# Changing a nanobody against a DUF465 protein

The target was a bacterial DUF465 domain-containing protein.

Target sequence: MFSEYSTLVDQLKADDSQFLKLFNEHELLDKEIQKKERQPSSEFTSELKQLKKRKLELKEQLFDILKEQPAYKH

Starting nanobody, numbered sequentially like the target: EVQLVESGGGLVQPGGSLRLSCAASGFIFSIYYMSWVRQAPGKGLEWVAVIWPYNDDTDYVDSVKGRFTISRDNAKKSLYLQMNSLRAEDTAVYYCARNKYALGYRRNAFDVRGQGTLVTVSS

All structures were modelled, and effects on binding were predicted from them rather than measured.

## Step 1: P53A

The first change replaced P53 in CDR2 with alanine. The starting nanobody had no reliable placement on the target, so the proline's contacts were unknown. The variant came out ahead in the prediction and became the incumbent, the design on which further changes were made. A53 brushed target E25, a contact so light that freeing the loop from proline's constraint may have mattered more.

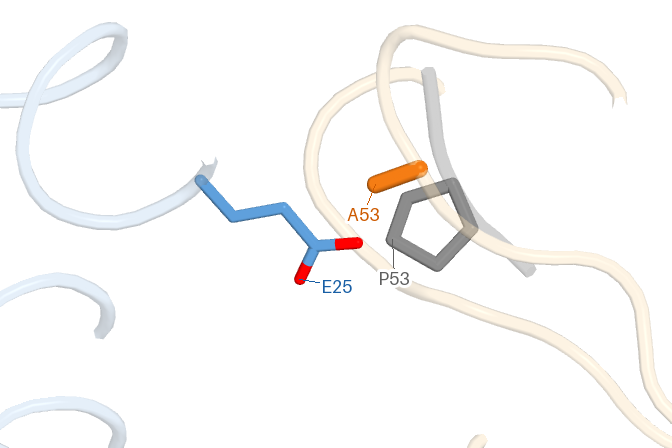
P53A beside target E25, with the old side chain gray, the new one orange and target residues blue. The close-ups each come from a single predicted structure, whose polar contacts are dashed; some don't hold up in repeat predictions, and the text doesn't count them.

## Step 2: A102G

In CDR3, A102 rested against target Q18 and L22, and its backbone hydrogen-bonded to target Q61. With glycine there, predicted affinity was lower. The variant had no dependable placement, perhaps because this version of the loop needed alanine's methyl group or its stiffer backbone.

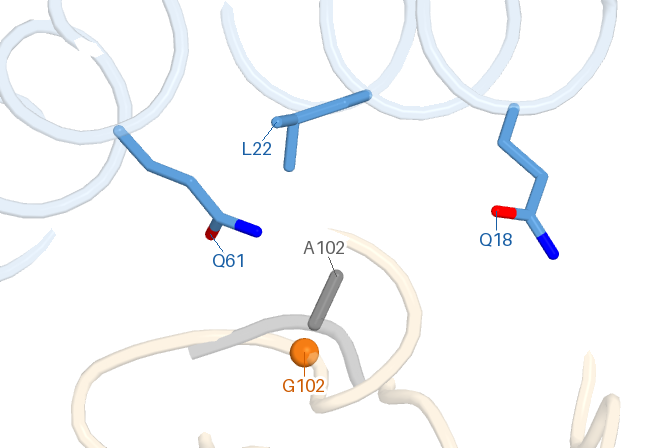
A102G with target Q18, L22 and Q61.

## Step 3: N99Q

N99 in CDR3, which grazed target R54, was lengthened to glutamine. This design was predicted to bind more tightly, and the incumbent now carried P53A+N99Q. Q99 still only grazed R54, but binder Y32 gained a hydrogen bond to target E57, suggesting an indirect benefit through the positioning of neighboring loops.

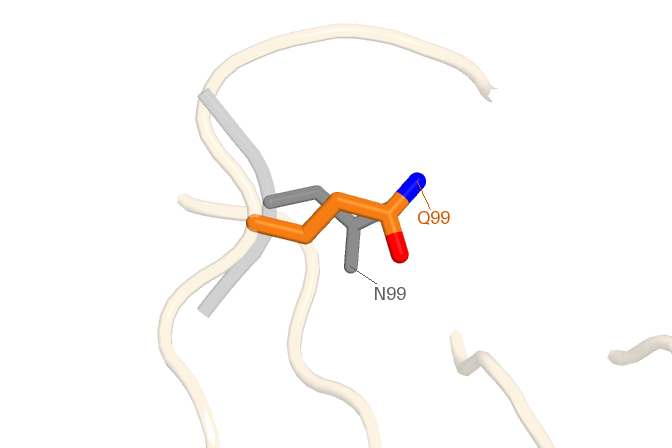
N99Q, with no target residue near enough to draw.

## Step 4: Y33S+N55D+A109G

Y33 in CDR1 lay against target L22 and E25, hydrogen-bonding to the latter. N55 in CDR2 brushed target K21, while A109 in CDR3 had no consistent partner. Changing all three left predicted affinity about level, and the incumbent stayed.

S33 kept the bond to E25, D55 formed a salt bridge with K21, and binder A102 settled against target Q18. However, binder I31 and Y32 lost their hydrogen bonds to target R54 and E57, and binder W52 left target L22. Gains and losses plausibly cancelled.

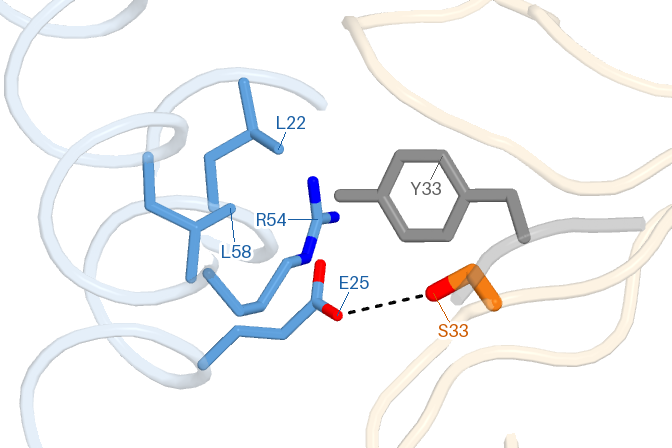
Y33S with target L22, E25, R54 and L58.

## Step 5: N55D

Here N55, in light contact with target K21, became aspartate on its own. The prediction was essentially unchanged, so the change was not kept. D55 again paired with the positively charged lysine, but binder W52 lost its packing against target L22 and E25. The salt bridge apparently bought no more than it cost nearby.

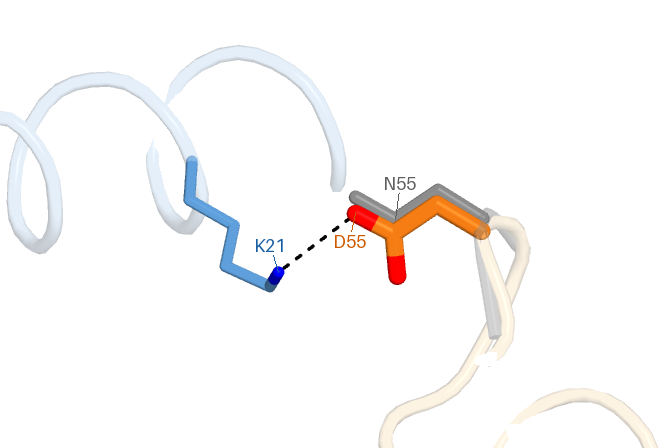
N55D beside target K21.

## Step 6: A53G+N55T+Y101A

In CDR2, A53 and N55 only skimmed target E25 and K21, respectively. Y101 in CDR3 lay against target E57 and Q61 and hydrogen-bonded to E60. The triple variant came out far behind in the prediction and could not be placed reliably. Removing the tyrosine's ring and hydroxyl is a likely cause, although its effect cannot be separated from the CDR2 changes.

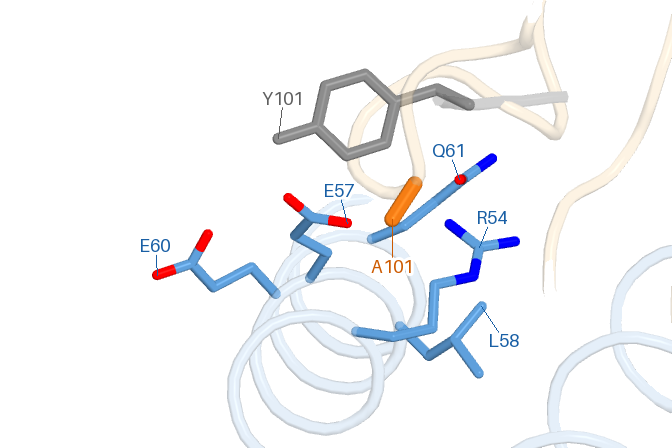
Y101A with target R54, E57, L58, E60 and Q61.

## Step 7: L103F

L103 in CDR3, which just reached target Q18, became phenylalanine. Predicted binding was about as strong as before, and leucine stayed. The ring made similarly faint contact, while binder W52 lost its packing against target Q18, L22 and E25. The contacts do not explain why that loss cost so little.

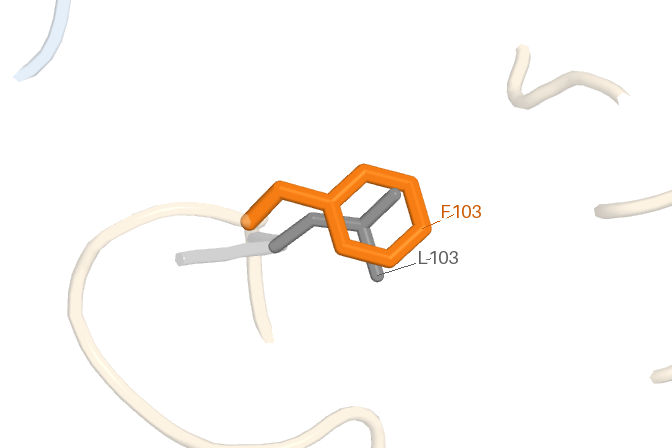
L103F, with no target residue close enough to show.

## Step 8: L103T

The same leucine, at the edge of target Q18, was next replaced by the smaller, polar threonine. This too roughly tied with the incumbent in the prediction and was set aside. T103 had no persistent contact. Binder Y32 lost its bond to target E57, and binder Y101 lost its hold on target E57 and E60, so the tie is hard to read from contacts alone.

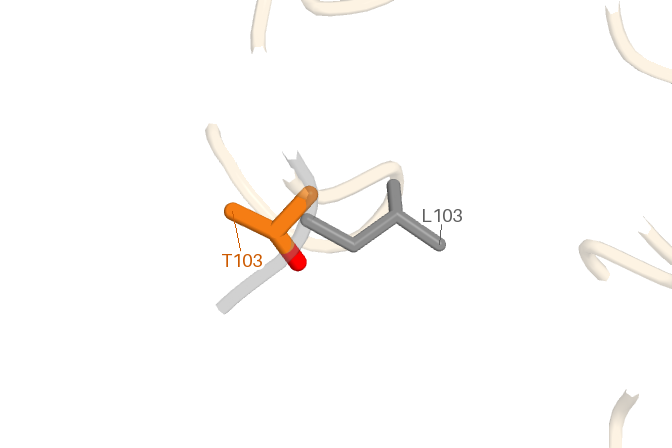
L103T, with no target residue within drawing range.

## Step 9: R107N

R107 in CDR3 formed a salt bridge with target D64. With asparagine in its place, the nanobody was predicted to bind far more weakly. No convincing binding arrangement emerged. Asparagine has neither arginine's charge nor its reach, which suggests that the bridge was an important anchor.

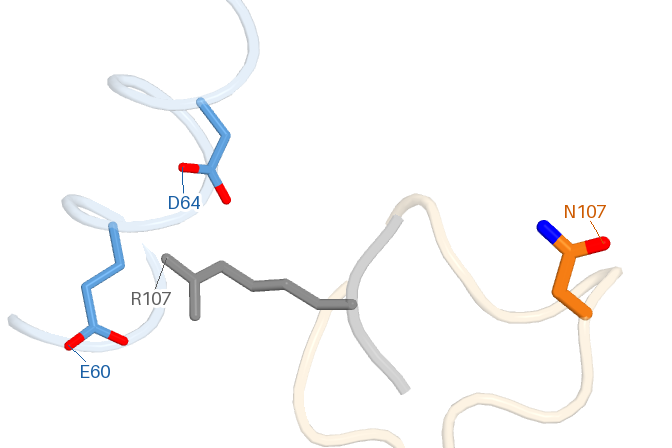
R107N overlaid on the earlier design's pose, with target E60 and D64.

## Step 10: S30M

S30 in CDR1, which had no regular contact with the target, became methionine. Predicted affinity hardly moved, and the incumbent remained. The longer side chain found no partner either, consistent with a position outside the interface, though binder Y32 lost its hydrogen bond to target E57.

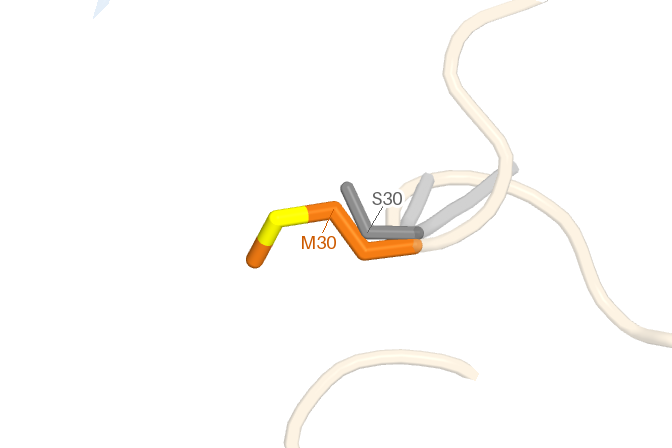
S30M, with no target residue near enough to draw.

## Step 11: G26K+I31R+A102V

In CDR1, G26 grazed target Q50, and I31 nestled against target L51 and R54, with a backbone hydrogen bond to R54. The backbone of binder A102 bonded to target Q61. Together, the replacements put predicted affinity much lower, and the variant lacked a reliable placement.

Arginine at 31 would bring positive charge beside a leucine and another arginine, and branched valine might crowd CDR3. Both are plausible liabilities, but none of the three changes was tested alone.

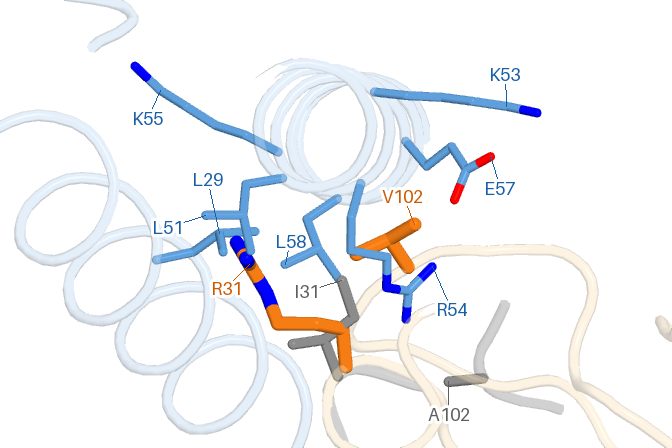
I31R+A102V overlaid on the earlier design's pose, with target residues including L29, L51, R54 and L58.

## Step 12: K100N

K100 in CDR3 lay along target E57 and hydrogen-bonded through its backbone to target R54. The asparagine variant fell far behind in the prediction, with no trustworthy position on the target. Since asparagine could in principle make the same backbone bond, the loss probably reflected lysine's length or its positive charge near E57.

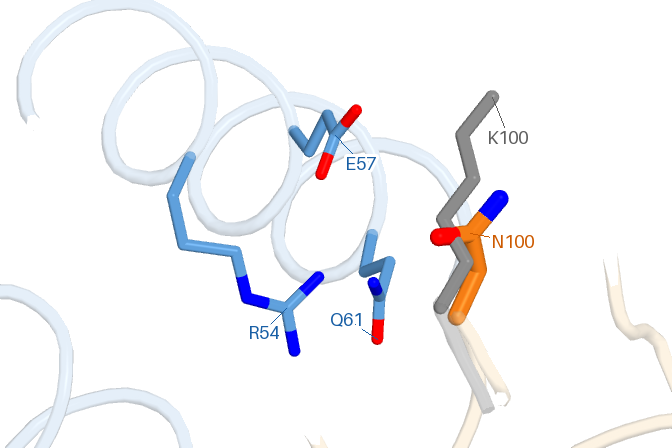
K100N with target R54, E57 and Q61.

## Step 13: K100D

The same lysine, beside target R54 and E57, was then changed to aspartate. Much weaker binding was again predicted, and the placement was again uncertain. Aspartate may have repelled E57, but neutral asparagine had also fared badly, so losing lysine is the simpler explanation for both.

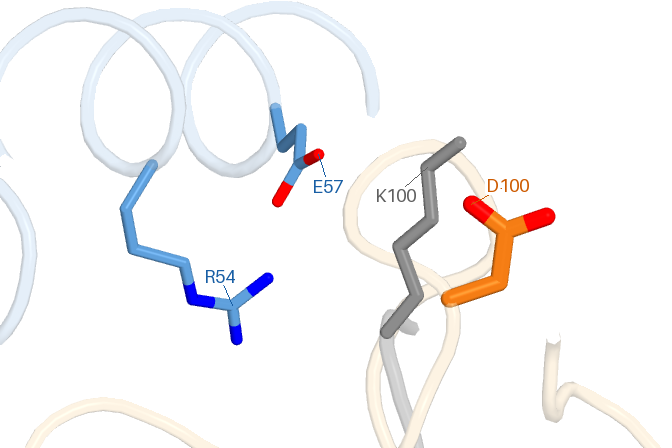
K100D overlaid on the earlier design's pose, with target R54 and E57.

## Step 14: Q99Y

Binder Q99, only lightly in touch with target R54, became tyrosine. Predicted affinity was far lower. Y99 still brushed R54, but binder Y32 and Y101 lost their bond and packing, respectively, with target E57, and the bridge from binder R107 to target D64 disappeared. The bulky ring probably displaced the surrounding loops, showing how a residue with little contact of its own can matter.

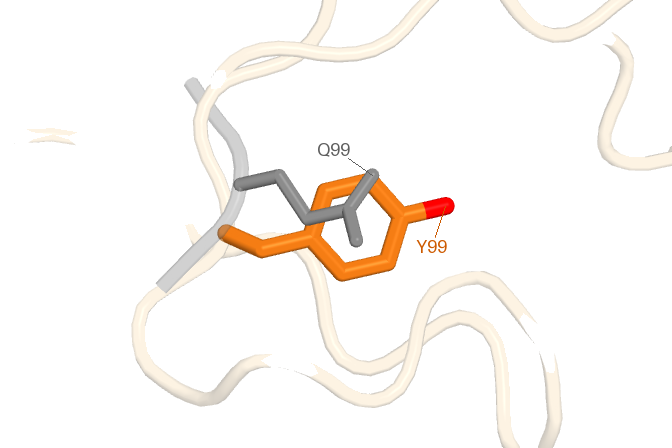
Q99Y, with no target residue close enough to show.

## Step 15: S30G+Q99N+G104A

This step returned binder Q99, which skimmed target R54, to asparagine and changed binder S30 and G104, neither of which had a stable contact. The variant came out behind in the prediction. A104 just reached target Q18, G30 had no steady partner, and N99 still skimmed R54. Binder Y32 lost its bond to target E57, and binder Y101 its packing there. This resembled step 3 in reverse, although the other changes may have contributed.

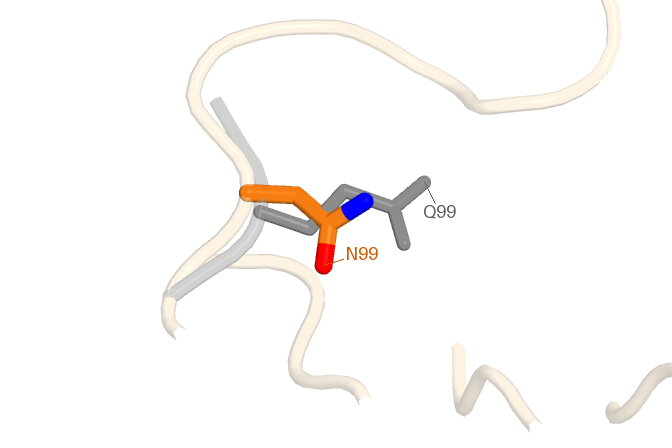
Q99N, with no target residue within drawing range.

## Step 16: Y33S+A102G+L103F

Binder Y33 rested on target L22 and E25 and hydrogen-bonded to E25. In CDR3, the A102 backbone bonded to target Q61, and L103 grazed target Q18. With all three changed, the nanobody was predicted to bind far more tightly and became the incumbent, retaining P53A+N99Q.

S33 and G102 preserved the hydrogen bonds, and F103 added one from its backbone to Q18. Binder I31, A53 and Y54 gained packing against target L29, E25 and N24, respectively. In exchange, binder I28 and W52 lost packing against target L51 and E25, and I31 lost its backbone bond to target R54.

Earlier, A102G alone had lowered predicted affinity, L103F had tied, and Y33S had been part of a tie. Perhaps the smaller residues together let the loops settle differently, but the gain can be credited only to the combination.

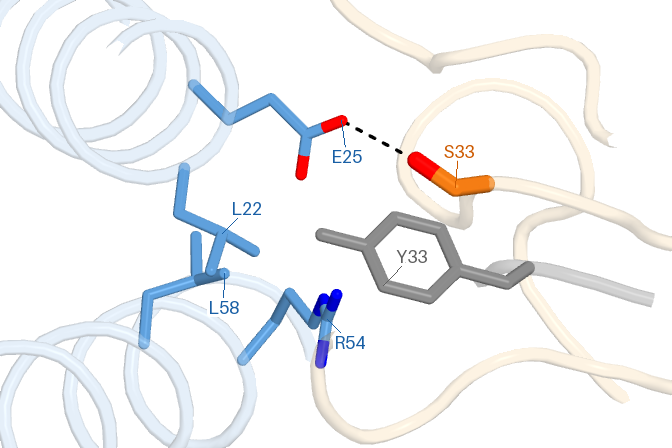
Y33S among target L22, E25, R54 and L58.

## Step 17: Y32D+S33T+F103M

In the new incumbent, Y32 leaned on target R54, S33 hydrogen-bonded to target E25, and the F103 backbone bonded to target Q18. Replacing all three left the design far behind in the prediction, without a dependable placement. Losing either aromatic ring, or crowding position 33 with threonine's methyl group, could have been responsible.

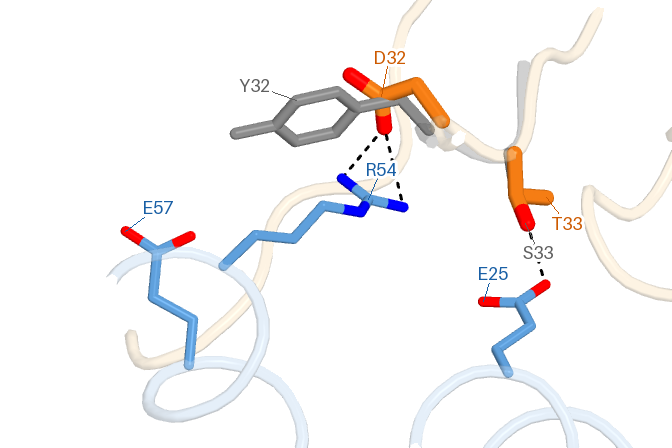
Y32D+S33T with target E25, R54 and E57.

## Step 18: F103T

Binder F103, whose backbone bonded to target Q18, was changed alone to threonine. Predicted affinity was much lower. T103 made no lasting contact, binder K100 lost its backbone bond to target R54, and both K100 and its neighbor Y101 came away from target E57. Threonine had been tolerated in step 8, so the loop's dependence on this position apparently arose with S33 and G102.

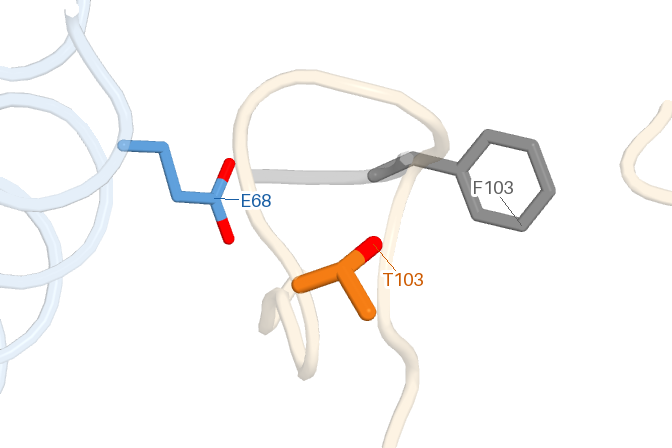
F103T with target E68, the old binder overlaid on the new pose.

## Step 19: A53L+G102A+F103L

Binder A53, which met target E25 through packing and a backbone hydrogen bond, became leucine. Binder G102 and F103, with backbone bonds to target Q61 and Q18, reverted to their starting residues. The variant was predicted to bind far more weakly, and the incumbent stood.

All three positions kept those contacts. Binder A102 and Y105 added packing against target I65 and E68, and binder I31 and K100 gained backbone bonds to target R54 and Q61. However, binder Y101 lost its contacts with target E57 and E60, and Y105 its hydrogen bond to target D16. These losses may have outweighed the gains, though no single change can be blamed.

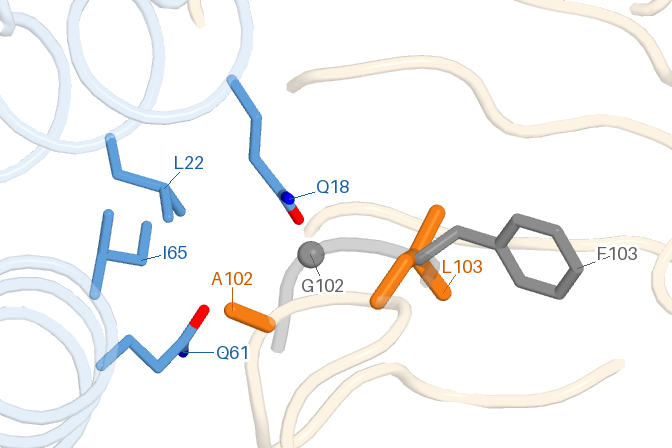
G102A+F103L with target Q18, L22, Q61 and I65.

## The final design: Y33S+P53A+N99Q+A102G+L103F

The best design overall came from step 16. It was far ahead of the starting nanobody in the prediction, with moderate confidence in its modelled interface.

Final sequence: EVQLVESGGGLVQPGGSLRLSCAASGFIFSIYSMSWVRQAPGKGLEWVAVIWAYNDDTDYVDSVKGRFTISRDNAKKSLYLQMNSLRAEDTAVYYCARQKYGFGYRRNAFDVRGQGTLVTVSS

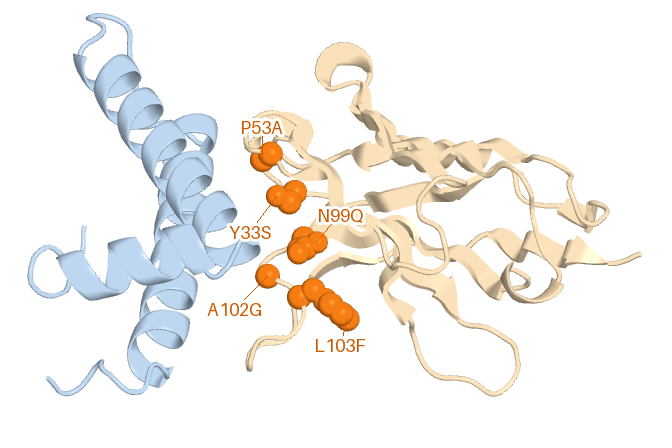
The final complex, with the target pale blue, the binder pale orange and side chains that differ from the start as orange spheres.

## What this target wants from a binder

The predictions favored a CDR3 that complemented the acidic helical stretch of target E57, E60 and D64. Long, positive side chains at binder K100 and R107 had the clearest support, since single replacements with shorter neutral or acidic residues were very costly. Binder Y101 supplied a ring against target E57 and Q61 and a bond to E60, while binder Y105 reached target D16, Q18 and I65, though neither tyrosine was tested alone.

In CDR1, hydrophobic I31 met target L29, L51 and R54, and aromatic Y32 also leaned on R54. In CDR2, W52 and Y54 spread aromatic surface along target Q18 to L28, and D59 paired with target K21. Around these contacts, the predictions preferred alanine over proline at binder position 53, glutamine at 99, and small S33 and G102 together with aromatic F103.

They disfavored a bulky ring at 99, glycine at 102 introduced alone, and threonine at 103 once S33 and G102 were present. An extra salt bridge from 55 or a longer side chain at 30 brought no predicted gain. Above all, the predictions favored keeping the charged CDR3 anchors and the combination of residues that appeared to hold the loops against the target's helices.